Client: The target is a helix-turn-helix domain protein from Planctomycetota: MPKLSQYLTIKEAAEYLGVSQNTLRNWGRDQKIPMHRNPINGYRLFRKSDLDEILNATGQPVTAKYGTKPR

The starting design is a 92-residue minibinder: SSLGGEGSERENAALRMLIDQARSDIAEFRADMGTDPANNLRNARESLADLREVVRFNGFSPSNPLAQELQRHLDVLQAIVRELAALAAAEQ

The two are predicted to dock like this:
């Protein structure tokens, strides 16, 4: 079965990044994040790997202390 | 019928996701309405247009109570767009 855990809604993606949904919409409109659409219903989706690239670009602190996050 | 009667479970699942997103959009726009109304207006117009296109393309049963509920949320979004347009014009 296809895994939908690789995709997040606007609400989920904003929570994951720690930003408002409006900020995320602005980033999508400015093409800073690829936006995906469910081809059946047109629902906006974001791929989690693309969100991780944004976290790296914003200088998310990944020091050794924070780099030992539980997995 | 028991669960809207006319729609499939697939149709109902899609409608519930759209309703959840519409409710989330409404809450977000209302929380930020006075902060940056020009930007908020742009996002509200995009949200409303996107949701209406999905509704138009999918052909949801008009007697389905979930489709009727979604339409009520779209009416709220339309009113929010009007309010934001007035706020944005006042900031000229």
């Amino acid at each position: 079965m296809p895994k939908l855990s690789q995709y997040l809604t606007i609400k989920e993606a904003a929570e994951y990044l720690g930003v408002s949904q409006n900020t995320l919409r602005n980033w999508g409109r400015d093409q800073k994040i690829p936006m995906h659409r469910n081809p059946i219903n047109g629902y906006r989706l974001f791929r989690k790997s693309d969100l991780d690239e944004i976290l790296n670009a914003t200088g998310q602190p990944v020091t050794a202390k924070y780099g030992t996050k539980p997995r | 019928s028991s669960l809207g009667g006319e729609g499939s479970e697939r149709e109902n699942a899609a409608l519930r996701m759209l309703i959840d997103q519409a409710r989330s959009d409404i809450a977000e726009f209302r929380a930020d309405m006075g902060t940056d109304p020009a930007n908020n207006l742009r996002n509200a117009r995009e949200s409303l247009a996107d949701l209406r296109e999905v509704v138009r393309f999918n052909g949801f049963s008009p007697s389905n109570p979930l489709a009727q509920e979604l339409q009520r949320h779209l009416d709220v979004l339309q009113a929010i767009v009007r309010e934001l347009a007035a706020l944005a014009a006042a900031e000229q």

Where is the site?

Consultant: It spans the target's helical residues Ile10, Lys11, Gln21, Asn22, Arg25, Asn26 and Arg29, strand residues Thr9, Arg37, Gly42, Tyr43 and Arg44, and loop residues Ser20, Met35, Pro39, Ile40 and Asn41. Every structure and outcome here is computed, and none is measured. Each variant is compared with the incumbent, the best design so far.

Client: What does A27D+F29Y+N39R+E46D do, across the binder's first and second helices?

Consultant: The start has no reliable docking position, so the old residues have no assignable partners. Predicted affinity falls. The variant is equally hard to place, and no swap can be singled out.

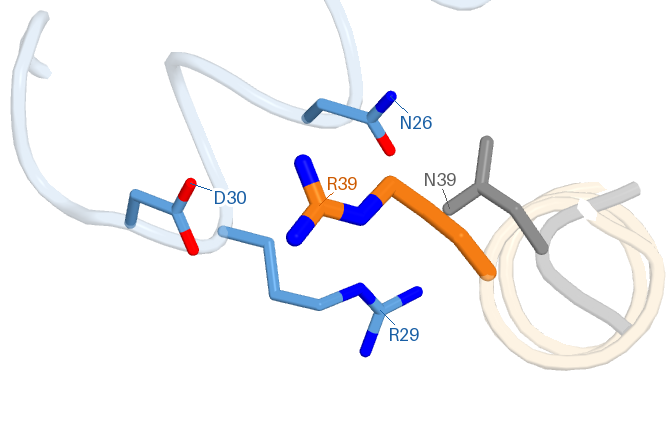
N39R near the target's Asn26, Arg29 and Asp30, with the old side chain gray, the new one orange and target residues blue. Only one of the repeated predictions is pictured each time, with dashes for its possible hydrogen bonds; only those that persist from model to model count as bonds in the text.

Client: And V54I, in the second helix?

Consultant: The binder's Val54 likewise has no known partner yet. Predicted affinity holds about level. The extra methyl group leaves the docking unresolved, and the start remains the incumbent.

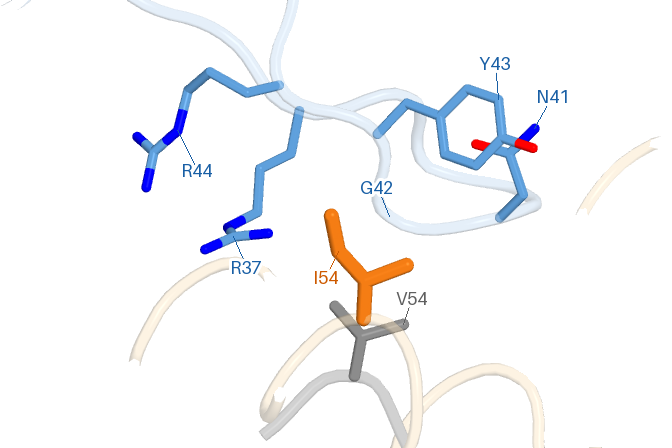
V54I with the target's Arg37, Asn41, Gly42, Tyr43 and Arg44.

Client: What about F29D, in the first helix?

Consultant: No contacts can be assigned to the binder's Phe29. Predicted affinity rises, making this the incumbent. A credible complex emerges, with Asp29 grazing the target's Asn22. So light a touch hardly explains the gain, though added negative charge may suit this arginine-rich site.

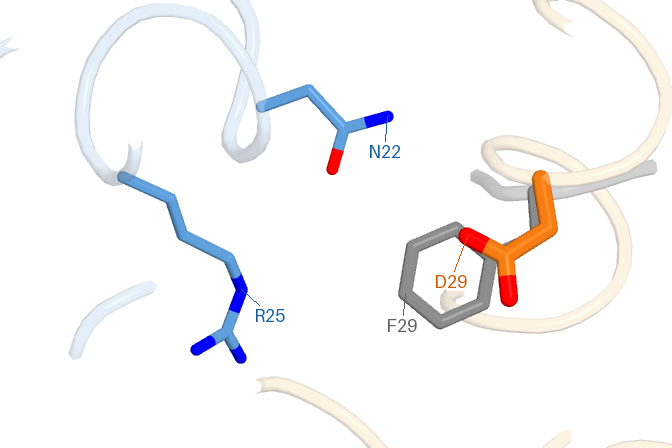
F29D with the target's Asn22 and Arg25.

Client: How does N12R fare, earlier in that helix?

Consultant: The binder's Asn12 makes no lasting contact with the target. Predicted affinity falls, and the docking turns uncertain. The contacts offer no explanation, although extra positive charge could be unwelcome opposite a basic surface.

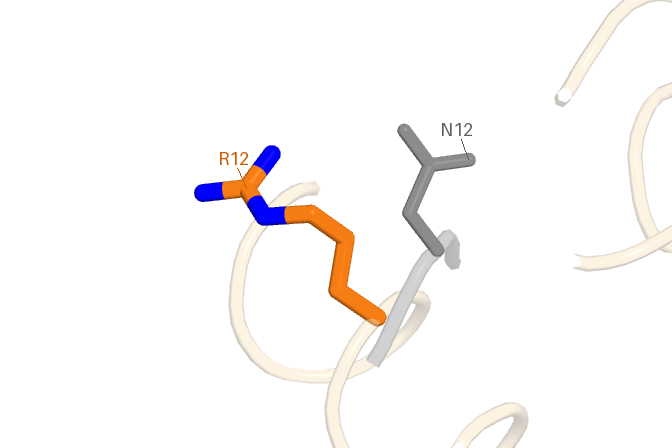
N12R, with no target residue near enough to draw.

Client: Take E28Y+N43A+F57R+R82A. What do those residues touch?

Consultant: The binder's Glu28 hydrogen-bonds to the backbone of the target's Gln21 and Asn22. Its Asn43 lies against target Asn22 and Arg25 and hydrogen-bonds to Asn26 and Arg29. Its Phe57 covers target Pro39, Asn41 and Gly42, while Arg82, in the third helix, has no regular partner. Predicted affinity falls sharply, and no convincing complex remains. Losing polar bonds probably hurts, but the blame cannot be divided.

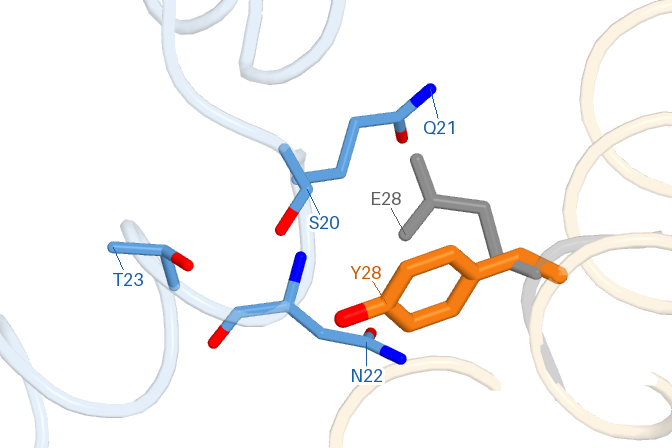
E28Y overlaid on the earlier design's pose, with the target's Ser20, Gln21, Asn22 and Thr23.

Client: And G7D+E28Q+D29Y+S47A?

Consultant: The binder's Gly7 has no steady partner, Glu28 makes those backbone bonds, Asp29 grazes target Asn22, and Ser47 brushes target Arg25. Predicted affinity rises, and all these swaps carry forward. Tyr29 now rests on target Asn22 and hydrogen-bonds to it, while Gln28 only skims it. Asp7 stays out of contact, and Ala47 still brushes target Arg25. Tyrosine's ring and hydroxyl plausibly help, but its contribution is not isolated.

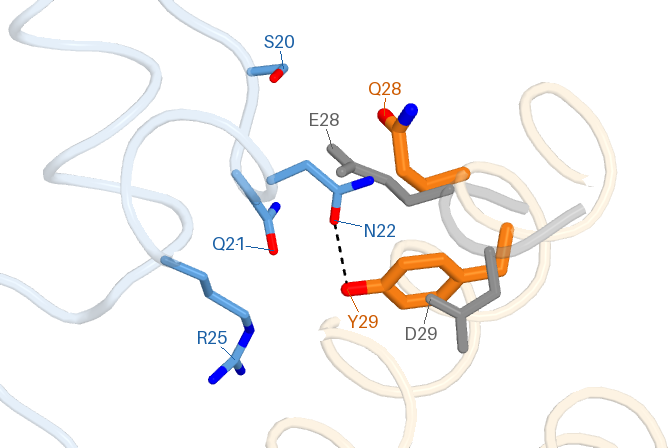
E28Q and D29Y with the target's Ser20, Gln21, Asn22 and Arg25.

Client: What happens with D50V?

Consultant: The binder's Asp50, in the second helix, forms salt bridges with the target's Arg25, Arg37 and Arg44. The result is a steep fall in predicted affinity, with no dependable docking. Valine presumably leaves that cluster of positive charge without a counterpart.

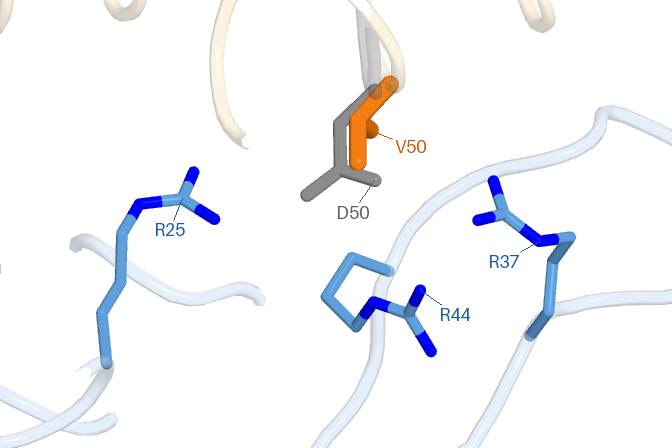
D50V overlaid on the earlier design's pose, with the target's Arg25, Arg37 and Arg44.

Client: How about Q21M+N40L+E46N+D50Y?

Consultant: The binder's Gln21 hydrogen-bonds to the target's own Gln21, and its Asn40 to target Asn22. Its Glu46 pairs with target Arg29, and Asp50 with the arginine cluster. Predicted affinity falls heavily, and the binder cannot be placed with confidence. Removing both acids is a likely cause, though the lost amides may also matter.

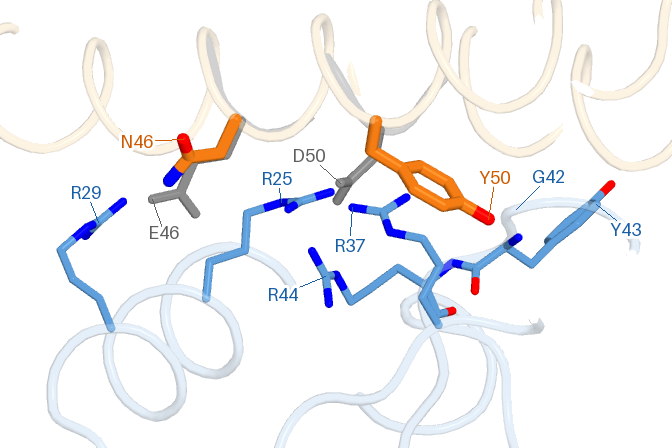
D50Y and E46N overlaid on the earlier design's pose, with the target's Arg25, Arg29, Arg37, Gly42, Tyr43 and Arg44.

Client: And L18Y+Q21S+D50W+V54S?

Consultant: Alongside the polar contacts of Gln21 and Asp50, the binder's Leu18 leans on target Tyr43, and its Val54 on target Gly42 and Tyr43. Predicted affinity falls a long way, leaving no clear arrangement. Losing Asp50 might suffice, so this says little about the other positions.

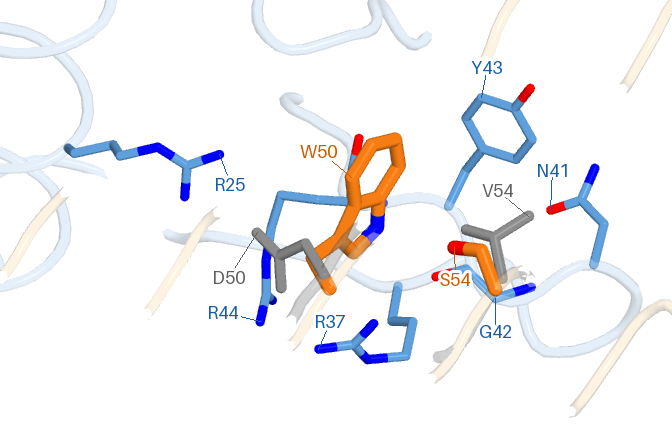
D50W and V54S overlaid on the earlier design's pose, with the target's Arg25, Arg37, Asn41, Gly42, Tyr43 and Arg44.

Client: What does D50E do?

Consultant: It replaces the binder's Asp50, still paired with the target's arginines, with a longer acid. Predicted affinity falls steeply, and the docking becomes unreliable. Charge alone seems insufficient: an extra methylene may carry the carboxylate past the spot where those arginines converge.

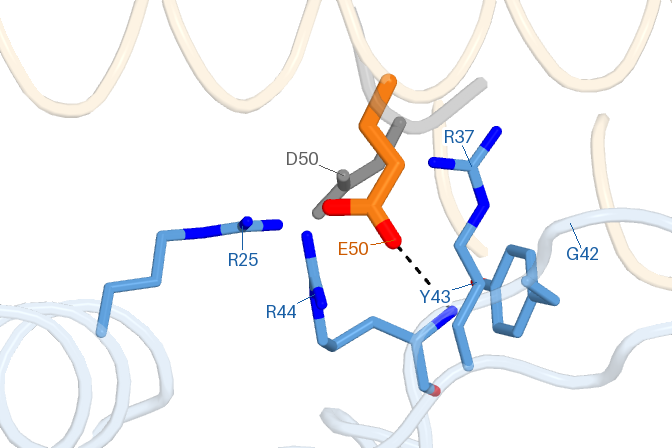
D50E with the target's Arg25, Arg37, Gly42, Tyr43 and Arg44.

Client: And N39L, in the same helix?

Consultant: The binder's Asn39 hydrogen-bonds to the target's Asn26. Here predicted affinity falls, and the binder's position is in doubt. Leucine is similar in size but its side chain cannot hydrogen-bond, which suggests the amide matters.

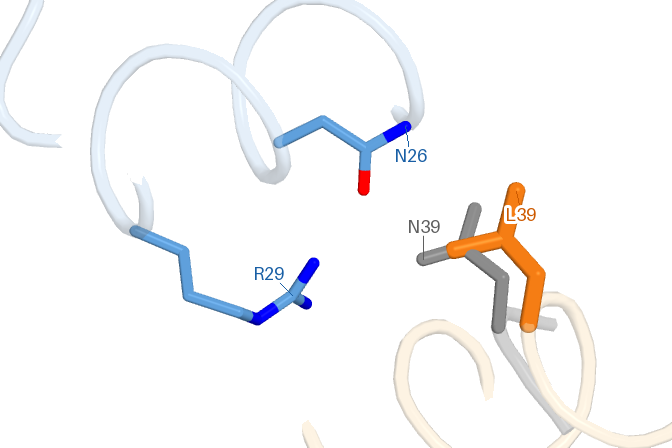
N39L with the target's Asn26 and Arg29.

Client: What comes of F57I?

Consultant: The binder's Phe57 lies across the target's Pro39, Ile40, Asn41 and Gly42. Predicted affinity rises, giving a new incumbent. Ile57 touches only target Asn41, while the binder's Gln28 gains hydrogen bonds to the backbone of target Gln21 and Asn22. Perhaps less bulk at this loop lets the whole binder settle better.

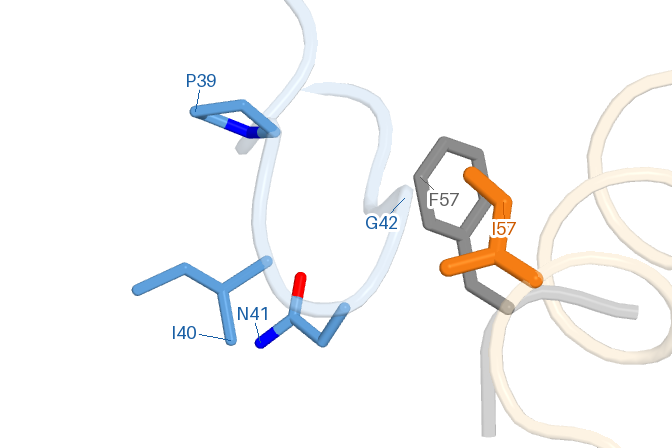
F57I with the target's Pro39, Ile40, Asn41 and Gly42.

Client: What about Q28Y?

Consultant: The binder's Gln28 nestles against target Gln21 and Asn22, making those backbone bonds. Predicted affinity falls. Tyr28 hydrogen-bonds to target Ser20 and rests against Ser20 and Asn22, apparently a poor trade for the backbone bonds that a slimmer side chain can make.

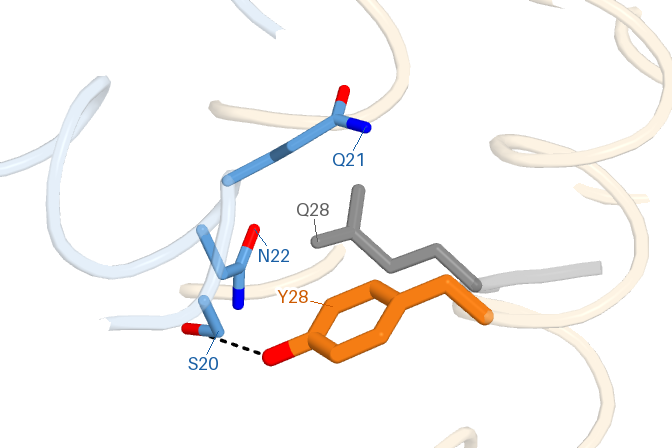
Q28Y with the target's Ser20, Gln21 and Asn22.

Client: And E46K?

Consultant: The binder's Glu46 forms a salt bridge with the target's Arg29. There is a large fall in predicted affinity, and no trustworthy complex. Reversing the charge probably turns attraction into repulsion.

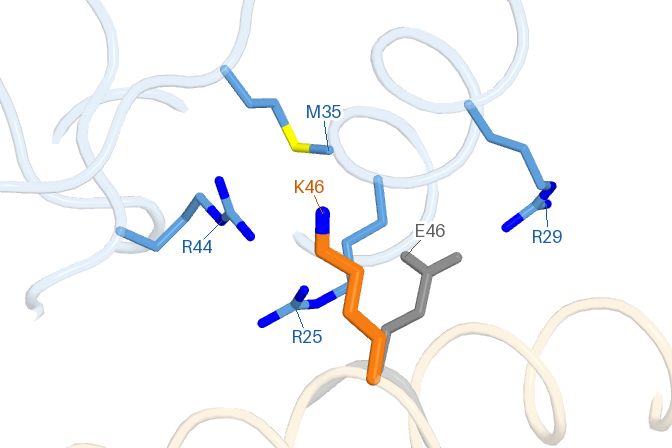
E46K overlaid on the earlier design's pose, with the target's Arg25, Arg29, Met35 and Arg44.

Client: How does E46Q compare?

Consultant: It puts a neutral amide in place of the same acid, the partner of target Arg29. Predicted affinity again falls sharply. Gln46 hydrogen-bonds to target Arg25 instead, and the binder's Gln28 loses its bond to the backbone of target Gln21. Since glutamine has nearly glutamate's shape, the negative charge appears to be what counts.

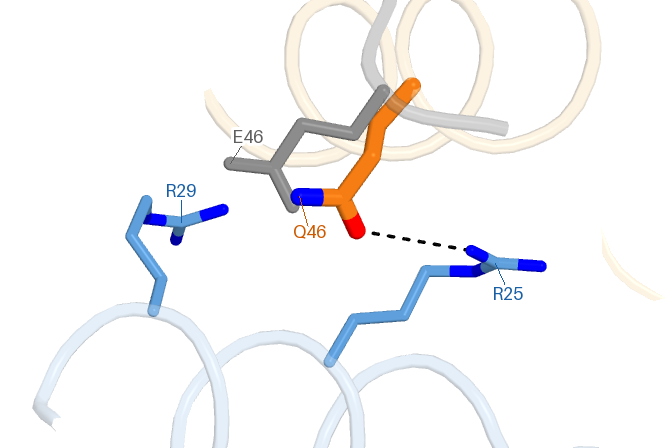
E46Q with the target's Arg25 and Arg29.

Client: What about Q21F, back in the first helix?

Consultant: The binder's Gln21 hydrogen-bonds to the target's Gln21. Predicted affinity falls far, and the docking is no longer credible. Phenylalanine's ring cannot make that bond and may be too bulky for the space.

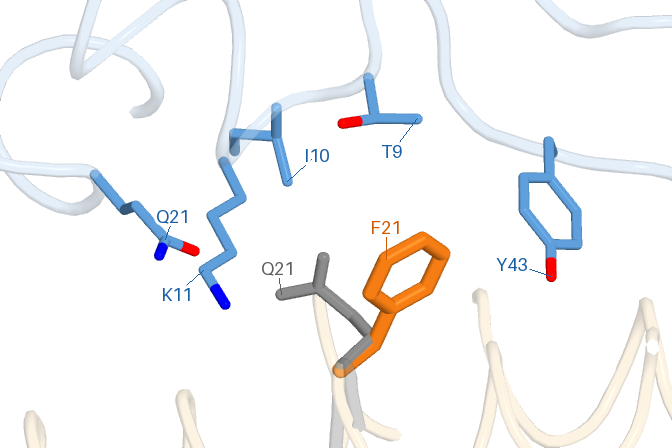
Q21F overlaid on the earlier design's pose, with the target's Thr9, Ile10, Lys11, Gln21 and Tyr43.

Client: And S24P, a turn further along?

Consultant: The binder's Ser24 also hydrogen-bonds to target Gln21. Predicted affinity rises greatly, and this becomes the incumbent. Pro24 only grazes that residue, but its neighbours rearrange. The binder's Gln21 now lies against target Ile10 and bonds to target Gln21 through its backbone instead of its side chain. Its Asp20 trades a salt bridge with target Lys11 for packing, and its Leu18 leaves target Tyr43. Proline often bends a helix, and may thereby improve the fit here.

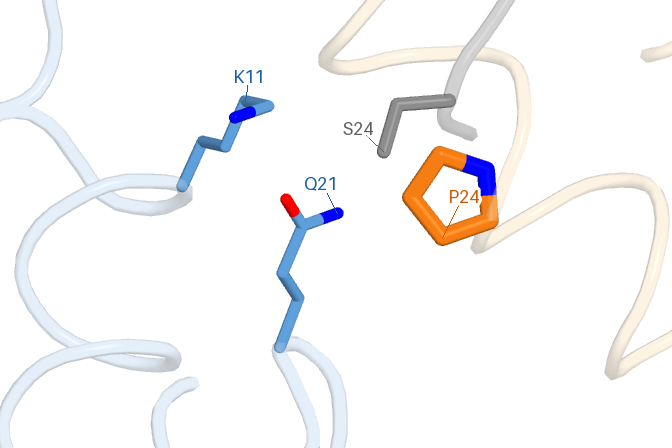
S24P with the target's Lys11 and Gln21.

Client: What does R42Q do, in the second helix?

Consultant: The binder's Arg42 lies against the target's Arg29, bringing like charges together. Predicted affinity is essentially unchanged, so the incumbent stays. Gln42 keeps the packing without the charge, suggesting that any repulsion costs little.

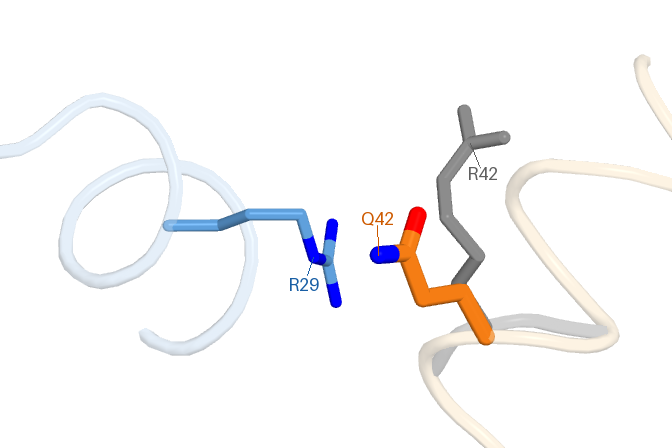
R42Q with the target's Arg29.

Client: And A14G+M17Q+Q21Y+N39Q?

Consultant: The binder's Ala14 brushes target Tyr43, and its Met17 rests on target Thr9 and Tyr43. Its Gln21 sits against target Ile10 and Gln21, and its Asn39 hydrogen-bonds to target Asn26 and Arg29. Predicted affinity falls steeply, with no dependable complex. A ring at position 21 may crowd the interface, but weaker packing, a looser helix or the longer amide could contribute.

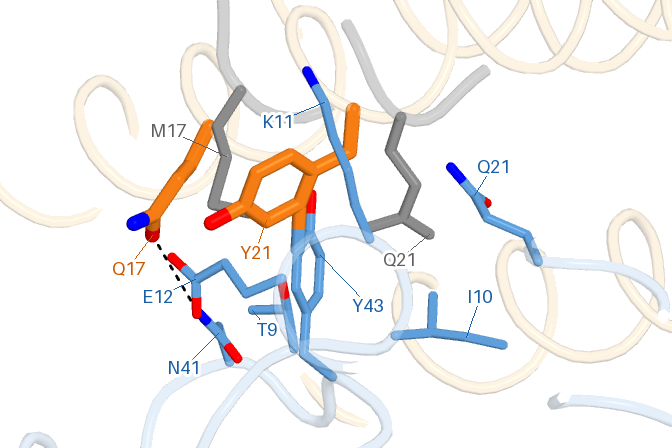
Q21Y and M17Q with the target's Thr9, Ile10, Lys11, Glu12, Gln21, Asn41 and Tyr43.

Client: Which design is best overall?

Consultant: The one carrying G7D+S24P+E28Q+F29Y+S47A+F57I. Its predicted affinity is far above the start's, and its interface is modelled with confidence. Its sequence is: SSLGGEDSERENAALRMLIDQARPDIAQYRADMGTDPANNLRNAREALADLREVVRINGFSPSNPLAQELQRHLDVLQAIVRELAALAAAEQ

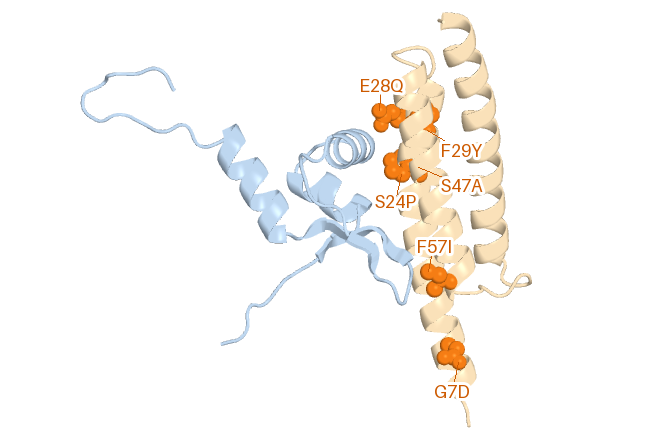
The whole final complex, with the target pale blue, the binder pale orange and side chains that differ from the start as orange spheres.

Client: So what does this target want from a binder?

Consultant: The predictions favor precisely placed acids on the binder's second helix: Asp50 facing target Arg37 and Arg44, and Glu46 facing target Arg29. Beside them, the binder's short amides Asn39 and Asn43 hydrogen-bond to target Asn26 and Arg29. Further along, its Val54 meets target Gly42 and Tyr43, its Ile57 rests on target Asn41, and its Asn58 bonds to that residue's backbone.

On the first helix, they favor Pro24, with Gln21 against target Ile10 and glutamine rather than tyrosine at position 28. The modelled interface also has the binder's Met17 on target Thr9 and Tyr43, its Asp25 paired with target Arg25, and its Tyr29 on target Asn22, though none of these is tested alone.

They argue against removing or lengthening the acid at binder position 50, neutralizing or reversing the charge at 46, leucine at 39, and aromatic rings at 21, 28 or 57.